# Shaping a nanobody interface against PqqD

The target is PqqD from Planctomycetota, a small protein of pyrroloquinoline quinone biosynthesis. The site spans a helical face and the neighboring strands and loops, mixing hydrophobic patches with acidic side chains.

Target sequence: MEINEDFVPATKECIELEELDDGCILYNTEKDEVHSLNITAASIWSCCDGKHSIKEIATIVEECFETRSKLVLEDVLIIVKDFIKKELLKP

Starting nanobody: EVQLVESGGGLVQPGGSLRLSCAASGFPFSIYWMSWVRQAPGKGLEWIGRILGSSLIDYNPSLESLVTISRDNSKNTLYLQMNSLRAEDTATYYCARGPFMRPSPGISGLNYWGQGTTVTVSS

In silico complex, binder last:
Amino acid sequence: MEINEDFVPATKECIELEELDDGCILYNTEKDEVHSLNITAASIWSCCDGKHSIKEIATIVEECFETRSKLVLEDVLIIVKDFIKKELLKP
Amino acid sequence: EVQLVESGGGLVQPGGSLRLSCAASGFPFSIYWMSWVRQAPGKGLEWIGRILGSSLIDYNPSLESLVTISRDNSKNTLYLQMNSLRAEDTATYYCARGPFMRPSPGISGLNYWGQGTTVTVSS
């Protein structure tokens, strides 16, 4: 699925989360699969509320990590595409 | 050591306004969702809302018109602006941090709490 900066990701309710010191573990109860997220991916996951676009999420990530890298938008796109591939997001 | 210290409470007349602060230390403040919770005398805990960054804010729907949550990551400080205060807003107000970036709405998962600051709304 191709997405751009205007895409509005929303997490599925069937995904259970366990926080670690430096990231989290997601359990997809529909697929019986476990995924490990580093702190950056976990932060992006926490912003996927069905109300904020990729562009808006990138701004929030910049604020959280106190950075103004032009690569943040690209990183958010890559990570959200990975969430889609892993079937973690609502259609 | 995670520390959260609320301030700004006190006596205020009905209809008045008050801004509470929460000074945070001992953790990377800017990457955490931060929450406000209150407890009226003799009542249970009431979740007010949470915030990440400058704009990702979730409020308890019953309080959304009465409060504004904000933060200043450069000062490691969380804020709660309250307006048009009523006697039922008399409570101890706490800031809290959960163990992760997106806690459920409410108090579940909030593991680190400040001591609270007391707001009394009385004529």

Nothing here is measured: both structures and outcomes come from computational prediction. Numbering runs sequentially along each chain, without an antibody scheme. Each variant is built on and compared with the current lead, initially the starting nanobody.

## S30D/I31A/F100I

In the binder's CDR1, Ser30 hydrogen-bonds to the backbone of target Cys64, and Ile31 rests on Cys64 and Phe65. In CDR3, Phe100 contacts target Glu19 and Ala42.

The calculation strongly disfavors this variant and finds no reliable binding mode. Shrinking two hydrophobic side chains while adding charge near an acidic surface could explain it, but the effects cannot be separated.

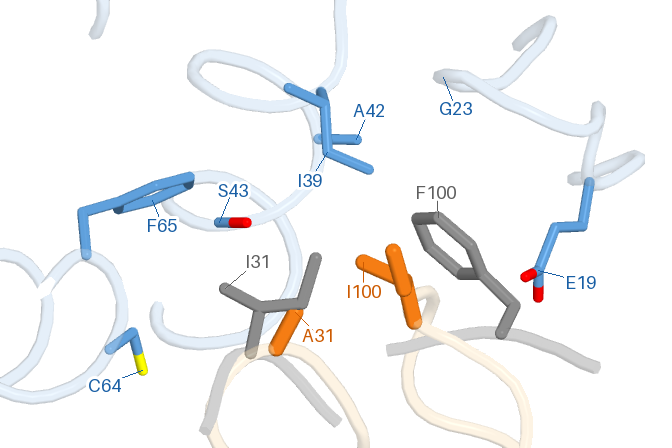
F100I and I31A, overlaid on the earlier pose near target Glu19, Ala42 and Phe65, with old side chains gray, new ones orange and target residues blue. Only one of the repeated predictions is pictured each time, with dashes for its possible hydrogen bonds; the description keeps to bonds found in a majority of the models.

## S54L/L56Y

In CDR2, Ser54 hydrogen-bonds to target Glu63 through both side chain and backbone, while Leu56 lies against target Cys47, His52 and Ile60.

The pair is predicted to boost binding and becomes the current lead. Leu54 keeps the backbone bond and leans on Glu63, which now also bonds to binder Ser55. Tyr56 retains target His52 and Ile60 and adds a hydrogen bond to Asp49. CDR2 seems better seated, though either change could be responsible.

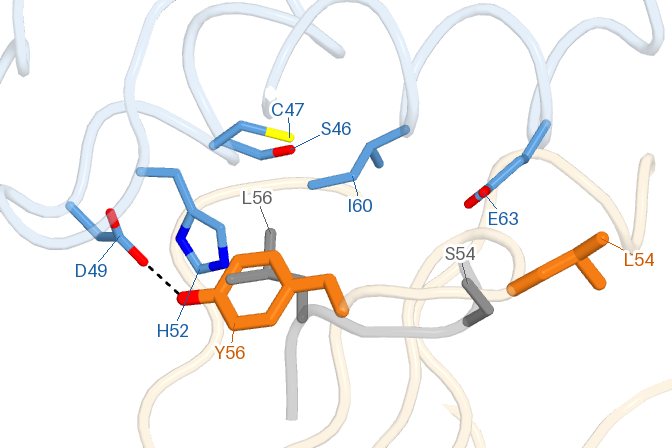
S54L and L56Y beside target Asp49, His52, Ile60 and Glu63.

## G53K/L54E/Y56P

Binder Gly53 only grazes target Glu63 and Cys64, while Leu54 and Tyr56 make the contacts just described.

This combination is predicted to be highly deleterious, and no dependable complex emerges. Plausibly, lysine crowds the loop, glutamate repels target Glu63, and proline restricts the backbone while removing an aromatic ring.

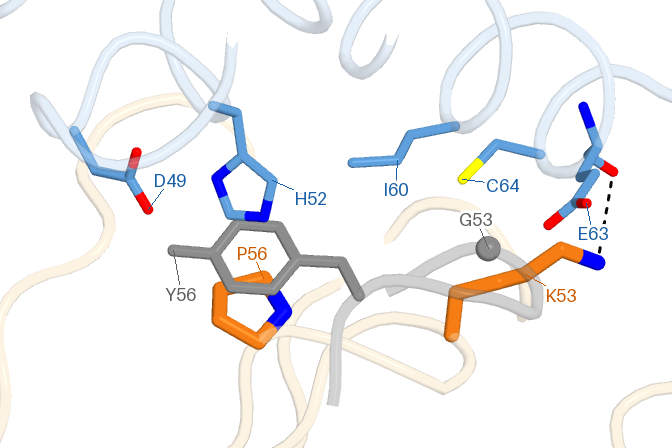
Y56P and G53K near target Asp49, His52, Glu63 and Cys64.

## L54I/Y56L

Binder Leu54, on target Glu63, becomes its isomer, and Tyr56, bonded to target Asp49, reverts to leucine.

The predicted effect is neutral, so the current lead stays. Ile54 makes the same contacts, and Leu56 keeps target His52 and Ile60 but loses Asp49. That hydrogen bond therefore looks dispensable, hinting that a hydrophobic residue at 54 matters to the earlier gain.

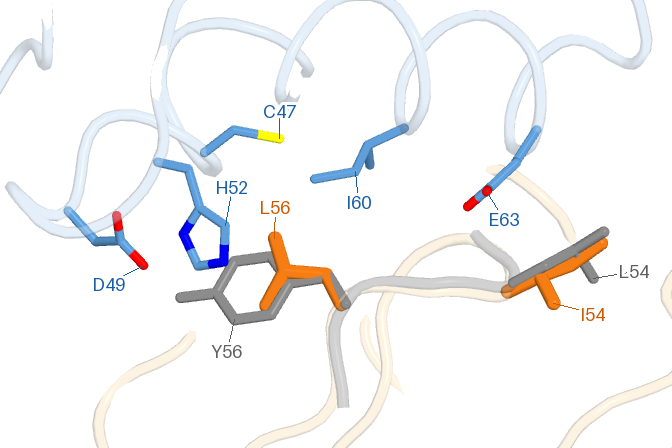
Y56L and L54I against target Asp49, His52, Ile60 and Glu63.

## S55D/Y56F

Both changes remove a CDR2 hydroxyl: Ser55 bonds to target Glu63, and Tyr56 to target Asp49.

The variant is expected to be a much weaker binder and cannot be placed with confidence. Since leucine is tolerated at 56, the likelier cause is aspartate facing the like-charged Glu63.

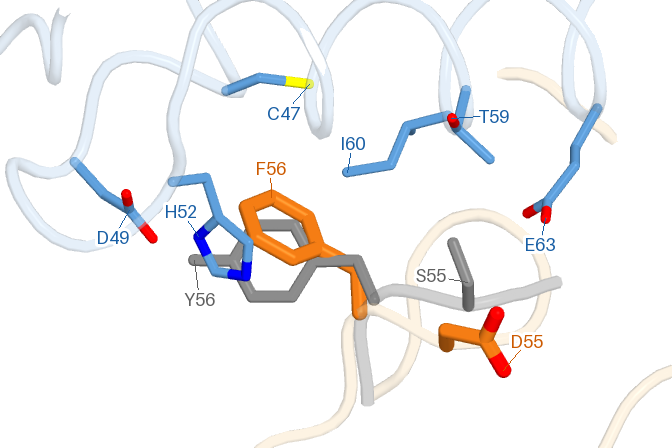
Y56F and S55D near target Asp49, Ile60 and Glu63.

## M101F

In the current lead, CDR3's Met101 reaches among target Leu17, Cys24, Ala42, Trp45 and Ser46.

Phenylalanine is favored by the calculation and is carried forward. Its ring lies on target Leu17 and Glu19, while binder Phe100 loses its backbone bond to Glu19. A rigid ring may suit this strand surface, but the contacts alone do not explain the gain.

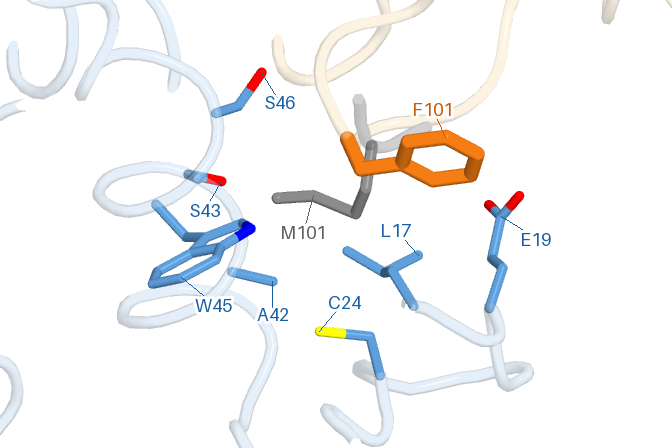
M101F among target Leu17, Glu19, Cys24 and Ala42.

## W33F/G53P/G109N

Trp33 in CDR1 hydrogen-bonds to target Ser46. Binder Gly53 skims target Glu63 and Cys64, and Gly109 in CDR3 has no consistent partner.

Predicted binding diminishes sharply, leaving no trustworthy pose. Replacing two glycines may forbid backbone shapes the loops need, though no single change can be blamed.

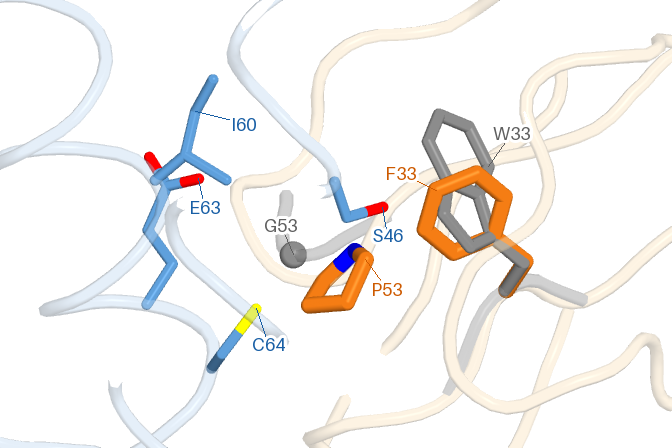
G53P and W33F, superimposed on the earlier pose near target Ser46, Glu63 and Cys64.

## S30Y/S55R/R102N

Binder Ser30 touches target Cys64 and Glu66, and Ser55 bonds to target Glu63. CDR3's Arg102 bonds to the target backbone at Ser46 and Cys48 and lies against Asp49.

These changes are heavily disfavored by the calculation, with no settled placement. Disturbing hydrogen bonds in all three loops at once is probably too costly.

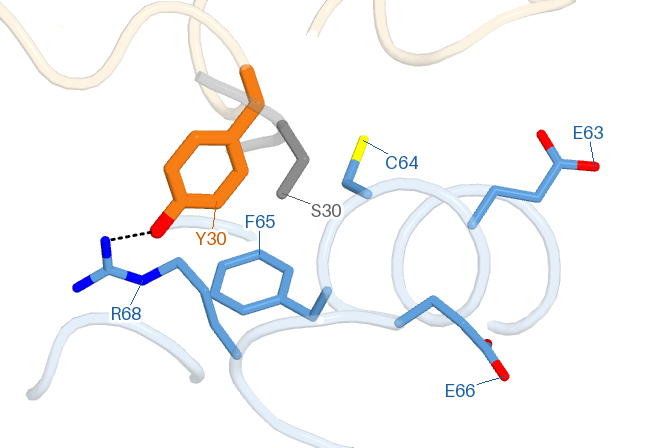
S30Y beside target Cys64, Phe65 and Glu66.

## F101Y/P103T

Binder Phe101 covers target Leu17 and Glu19, whereas nearby Pro103 makes no lasting contact.

The pair is predicted to be beneficial and joins the current lead. Tyr101 touches the same residues and Thr103 has no steady partner, so the contacts offer no explanation. An effect on CDR3 shape is possible.

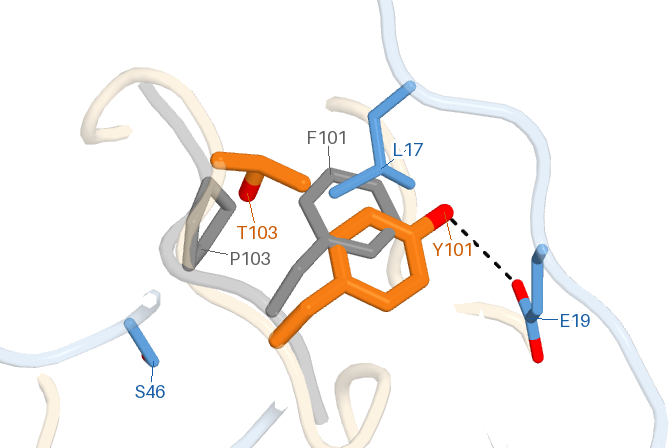
F101Y and P103T near target Leu17, Glu19 and Ser46.

## F100L/Y101P

Two CDR3 rings are replaced: Phe100, now on target Gly23 and Ala42, and Tyr101, on target Leu17 and Glu19.

A far weaker binder is expected. Leu100 makes a backbone bond to target Glu19, and Pro101 meets target Leu17, Cys24 and Ala42, but binder Arg102 loses part of its hold on Ser46. Proline may distort the loop just before that anchor.

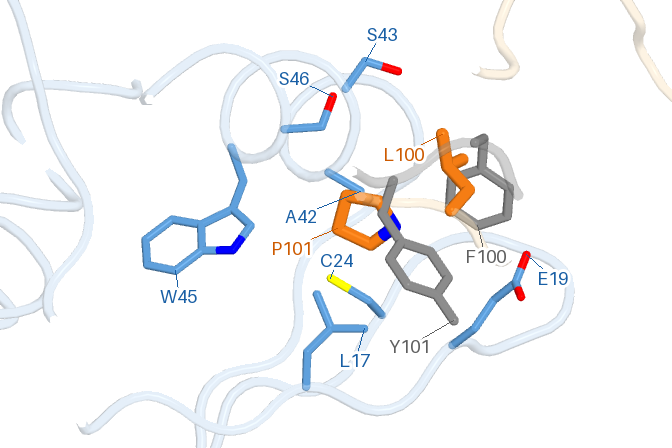
F100L and Y101P among target Leu17, Glu19, Cys24 and Ala42.

## F100R/Y101F

Binder Phe100, on target Gly23 and Ala42, becomes cationic, while Tyr101, on target Leu17 and Glu19, loses its hydroxyl.

This is predicted to diminish binding greatly. Arg100 bonds to target Glu19 and Asp21, and Phe101 spreads onto target Gly23, Ala42 and Ser43. However, binder Trp33 and Arg102 both lose hydrogen bonds to target Ser46, which may outweigh those gains.

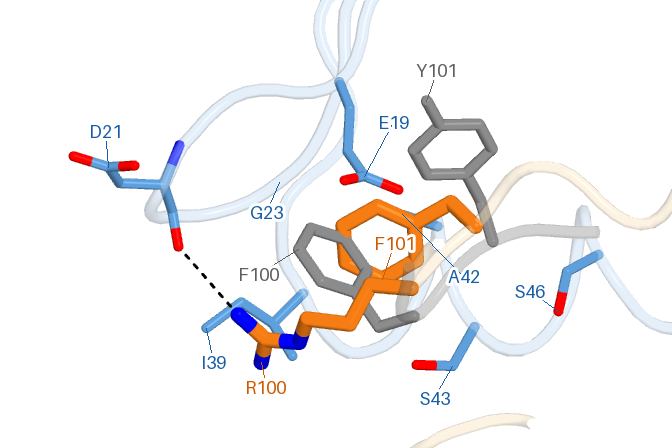
F100R and Y101F near target Glu19, Asp21, Ala42 and Ser46.

## Y101F

Here only the hydroxyl of binder Tyr101, over target Leu17 and Glu19, is removed.

The calculation disfavors the change. The ring shifts to target Ala42, and binder Arg102 lets go of target Ser46. With Phe100 and Thr103 in place, tyrosine apparently helps position the loop.

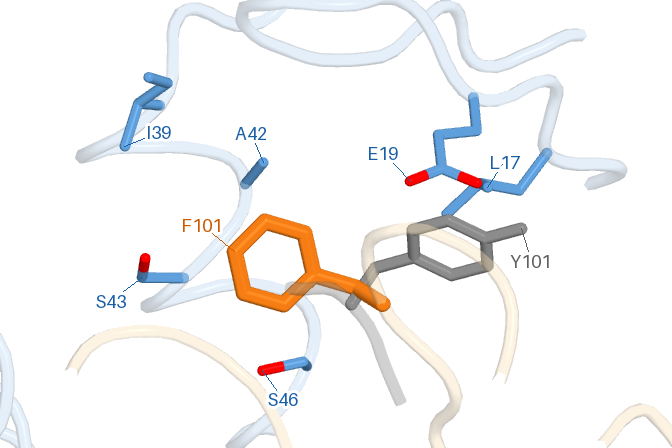
Y101F with target Leu17, Glu19, Ala42 and Ser46.

## S55R/P99L

Binder Ser55 bonds to target Glu63, and Pro99 in CDR3 just brushes target Glu19.

The pair is predicted to be strongly deleterious. Arg55 forms a salt bridge with Glu63 and Leu99 rests on Glu19, yet binder Trp33 and Arg102 each lose a bond to target Ser46. The larger side chains may gain local contacts by displacing the center of the interface.

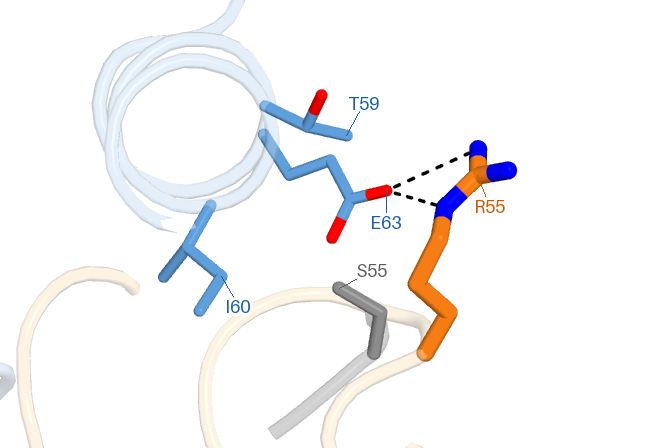
S55R beside target Thr59, Ile60 and Glu63.

## F100R/Y101F/N111D

Binder Phe100 and Tyr101, which lie around target Glu19 and Ala42, are changed again, along with Asn111, a CDR3 residue without a regular target contact.

This variant is expected to be a weaker binder than the current lead. Arg100 bonds to the target backbone at Leu20 and Asp21 and Phe101 packs broadly, but the Ser46 bonds are again lost. Asp111 finds no partner, so it is unclear why the penalty is milder than for F100R/Y101F.

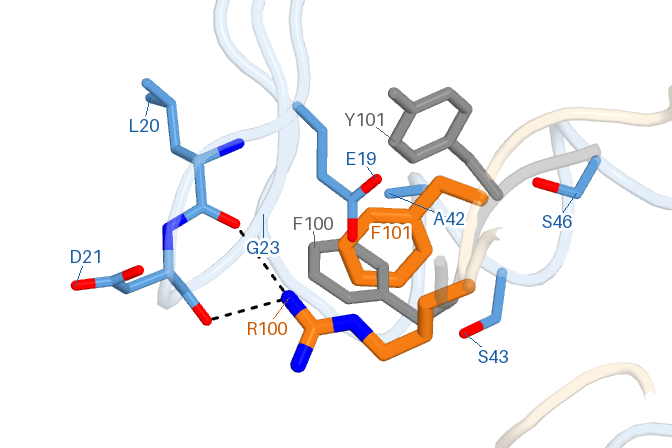
Y101F and F100R near target Leu20, Asp21, Ala42 and Ser46.

## L54I/F100K/Y101F

Binder Leu54 sits on target Glu63, Phe100 on target Gly23 and Ala42, and Tyr101 on target Leu17 and Glu19.

The calculation disfavors this set by a wide margin. Ile54 preserves its contacts, Lys100 bonds to target Glu19 and Asp21, and Phe101 covers more surface. Binder Trp33 and Arg102 each give up a bond to target Ser46, suggesting that lysine brings the same trade-off as arginine.

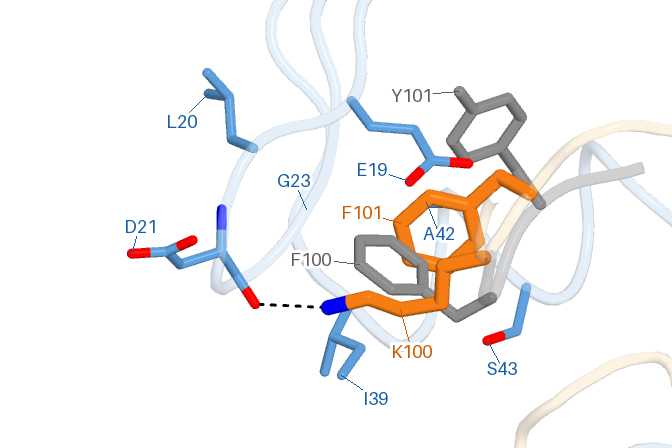
Y101F and F100K near target Glu19, Asp21, Ile39 and Ala42.

## G53R/Y101E

Binder Gly53 lies at the edge of target Glu63 and Cys64, and Tyr101 covers target Leu17 and Glu19.

Binding is predicted to diminish severely, and no convincing pose is found. Arginine may not fit in the glycine's space, and glutamate would probably repel Glu19.

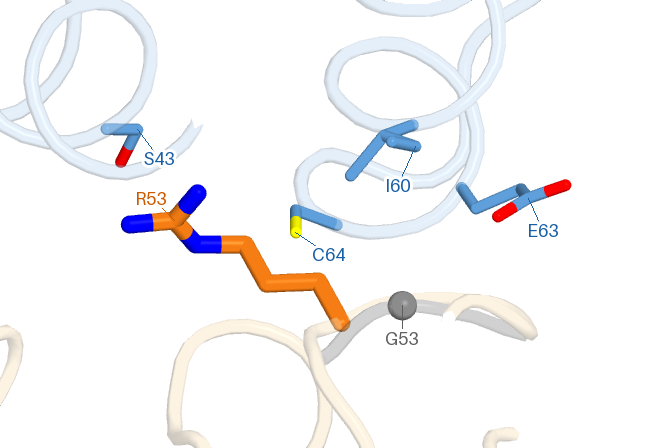
G53R, laid onto the earlier pose near target Ile60, Glu63 and Cys64.

## F100R

This variant replaces only binder Phe100, the ring on target Gly23 and Ala42.

The change is predicted to be deleterious. Arg100 gains a salt bridge with target Glu19 and bonds to the backbone of Leu20 and Asp21. In this background, those contacts may not repay the lost ring packing and the cost of desolvating a charge.

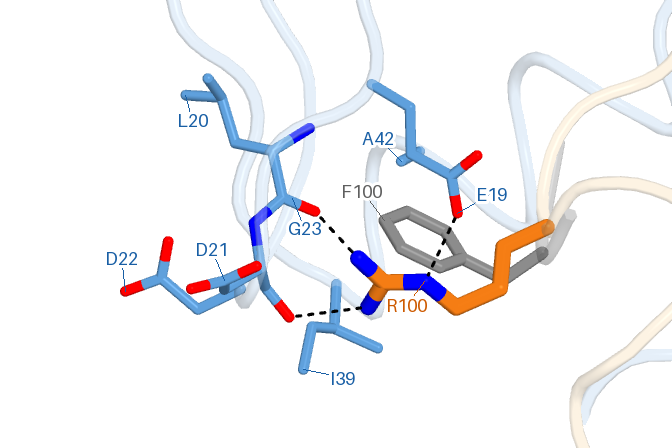
F100R beside target Glu19, Leu20, Asp21 and Ala42.

## I31F/G53Y

Aromatic rings replace binder Ile31, on target Cys64 and Phe65, and Gly53, which scarcely reaches target Glu63 and Cys64.

The result is expected to be a much weaker binder, with no credible docking arrangement. Crowding against the helix is a reasonable guess. Every replacement of Gly53 has fared this way, although always alongside other changes.

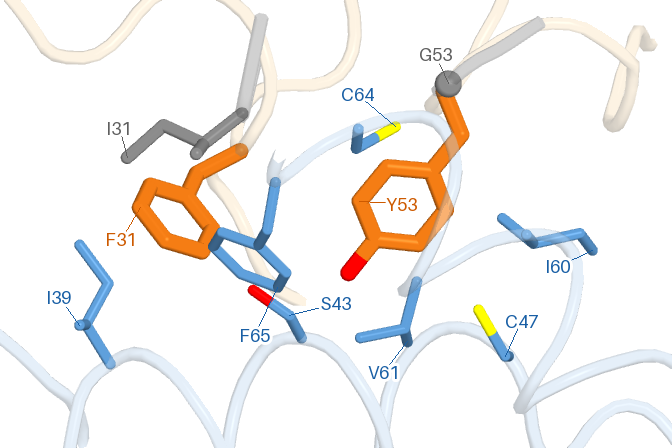
G53Y and I31F near target Ile60, Cys64 and Phe65.

## W33F/F100R/Y101F

Binder Trp33 bonds to target Ser46, Phe100 touches target Gly23 and Ala42, and Tyr101 rests on target Leu17 and Glu19.

The combination is predicted to boost binding and becomes the current lead. Phe33 has no steady contact. Arg100 forms a salt bridge with target Glu19 and bonds to the backbone of Leu20 and Asp21, while Phe101 covers target Leu17, Glu19, Gly23, Cys24, Ala42 and Ser43. This time binder Arg102 keeps its bonds to target Ser46.

Only W33F separates this variant from the strongly disfavored F100R/Y101F, so it makes the difference in this background. The smaller ring may give CDR3 room to engage the acidic stretch without pulling Arg102 away.

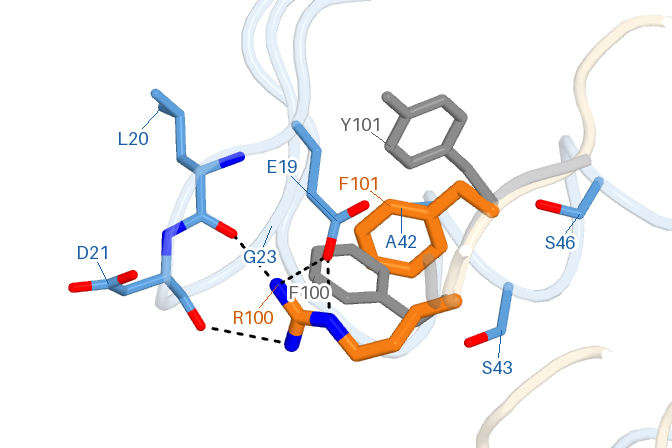
F100R and Y101F among target Glu19, Leu20, Asp21, Ala42 and Ser46.

## The resulting design

The best design overall carries W33F/S54L/L56Y/F100R/M101F/P103T and is predicted to be a much stronger binder than the starting nanobody.

Final sequence: EVQLVESGGGLVQPGGSLRLSCAASGFPFSIYFMSWVRQAPGKGLEWIGRILGLSYIDYNPSLESLVTISRDNSKNTLYLQMNSLRAEDTATYYCARGPRFRTSPGISGLNYWGQGTTVTVSS

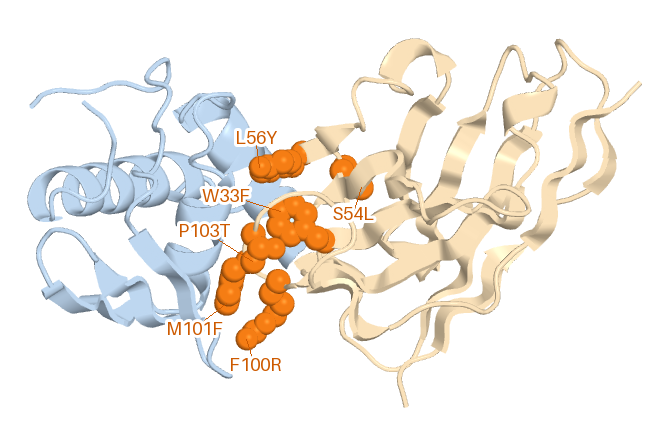
The final complex, with the target pale blue, the binder pale orange and side chains that differ from the start as orange spheres.

## What this target wants from a binder

In CDR3, the predictions favor an aromatic ring at 101 over target Leu17 and Glu19, and Arg102 gripping the target backbone at Ser46 and Cys48. Arginine at 100 complements target Glu19, but is favored only together with Phe33 and Phe101, so these positions are best judged as a group.

Along the target helix bearing Ile60, Glu63 and Cys64, the favored designs keep small residues at binder positions 30, 53 and 55, and aliphatic ones at 31 and 52. They pair leucine at 54 with tyrosine at 56, although isoleucine with leucine does about as well.

The calculations argue against combinations that put acidic residues opposite target Glu19 or Glu63, replace binder Gly53, or introduce proline into the contact loops. They also disfavor new contacts, even salt bridges, that come at the expense of Arg102's hold on target Ser46.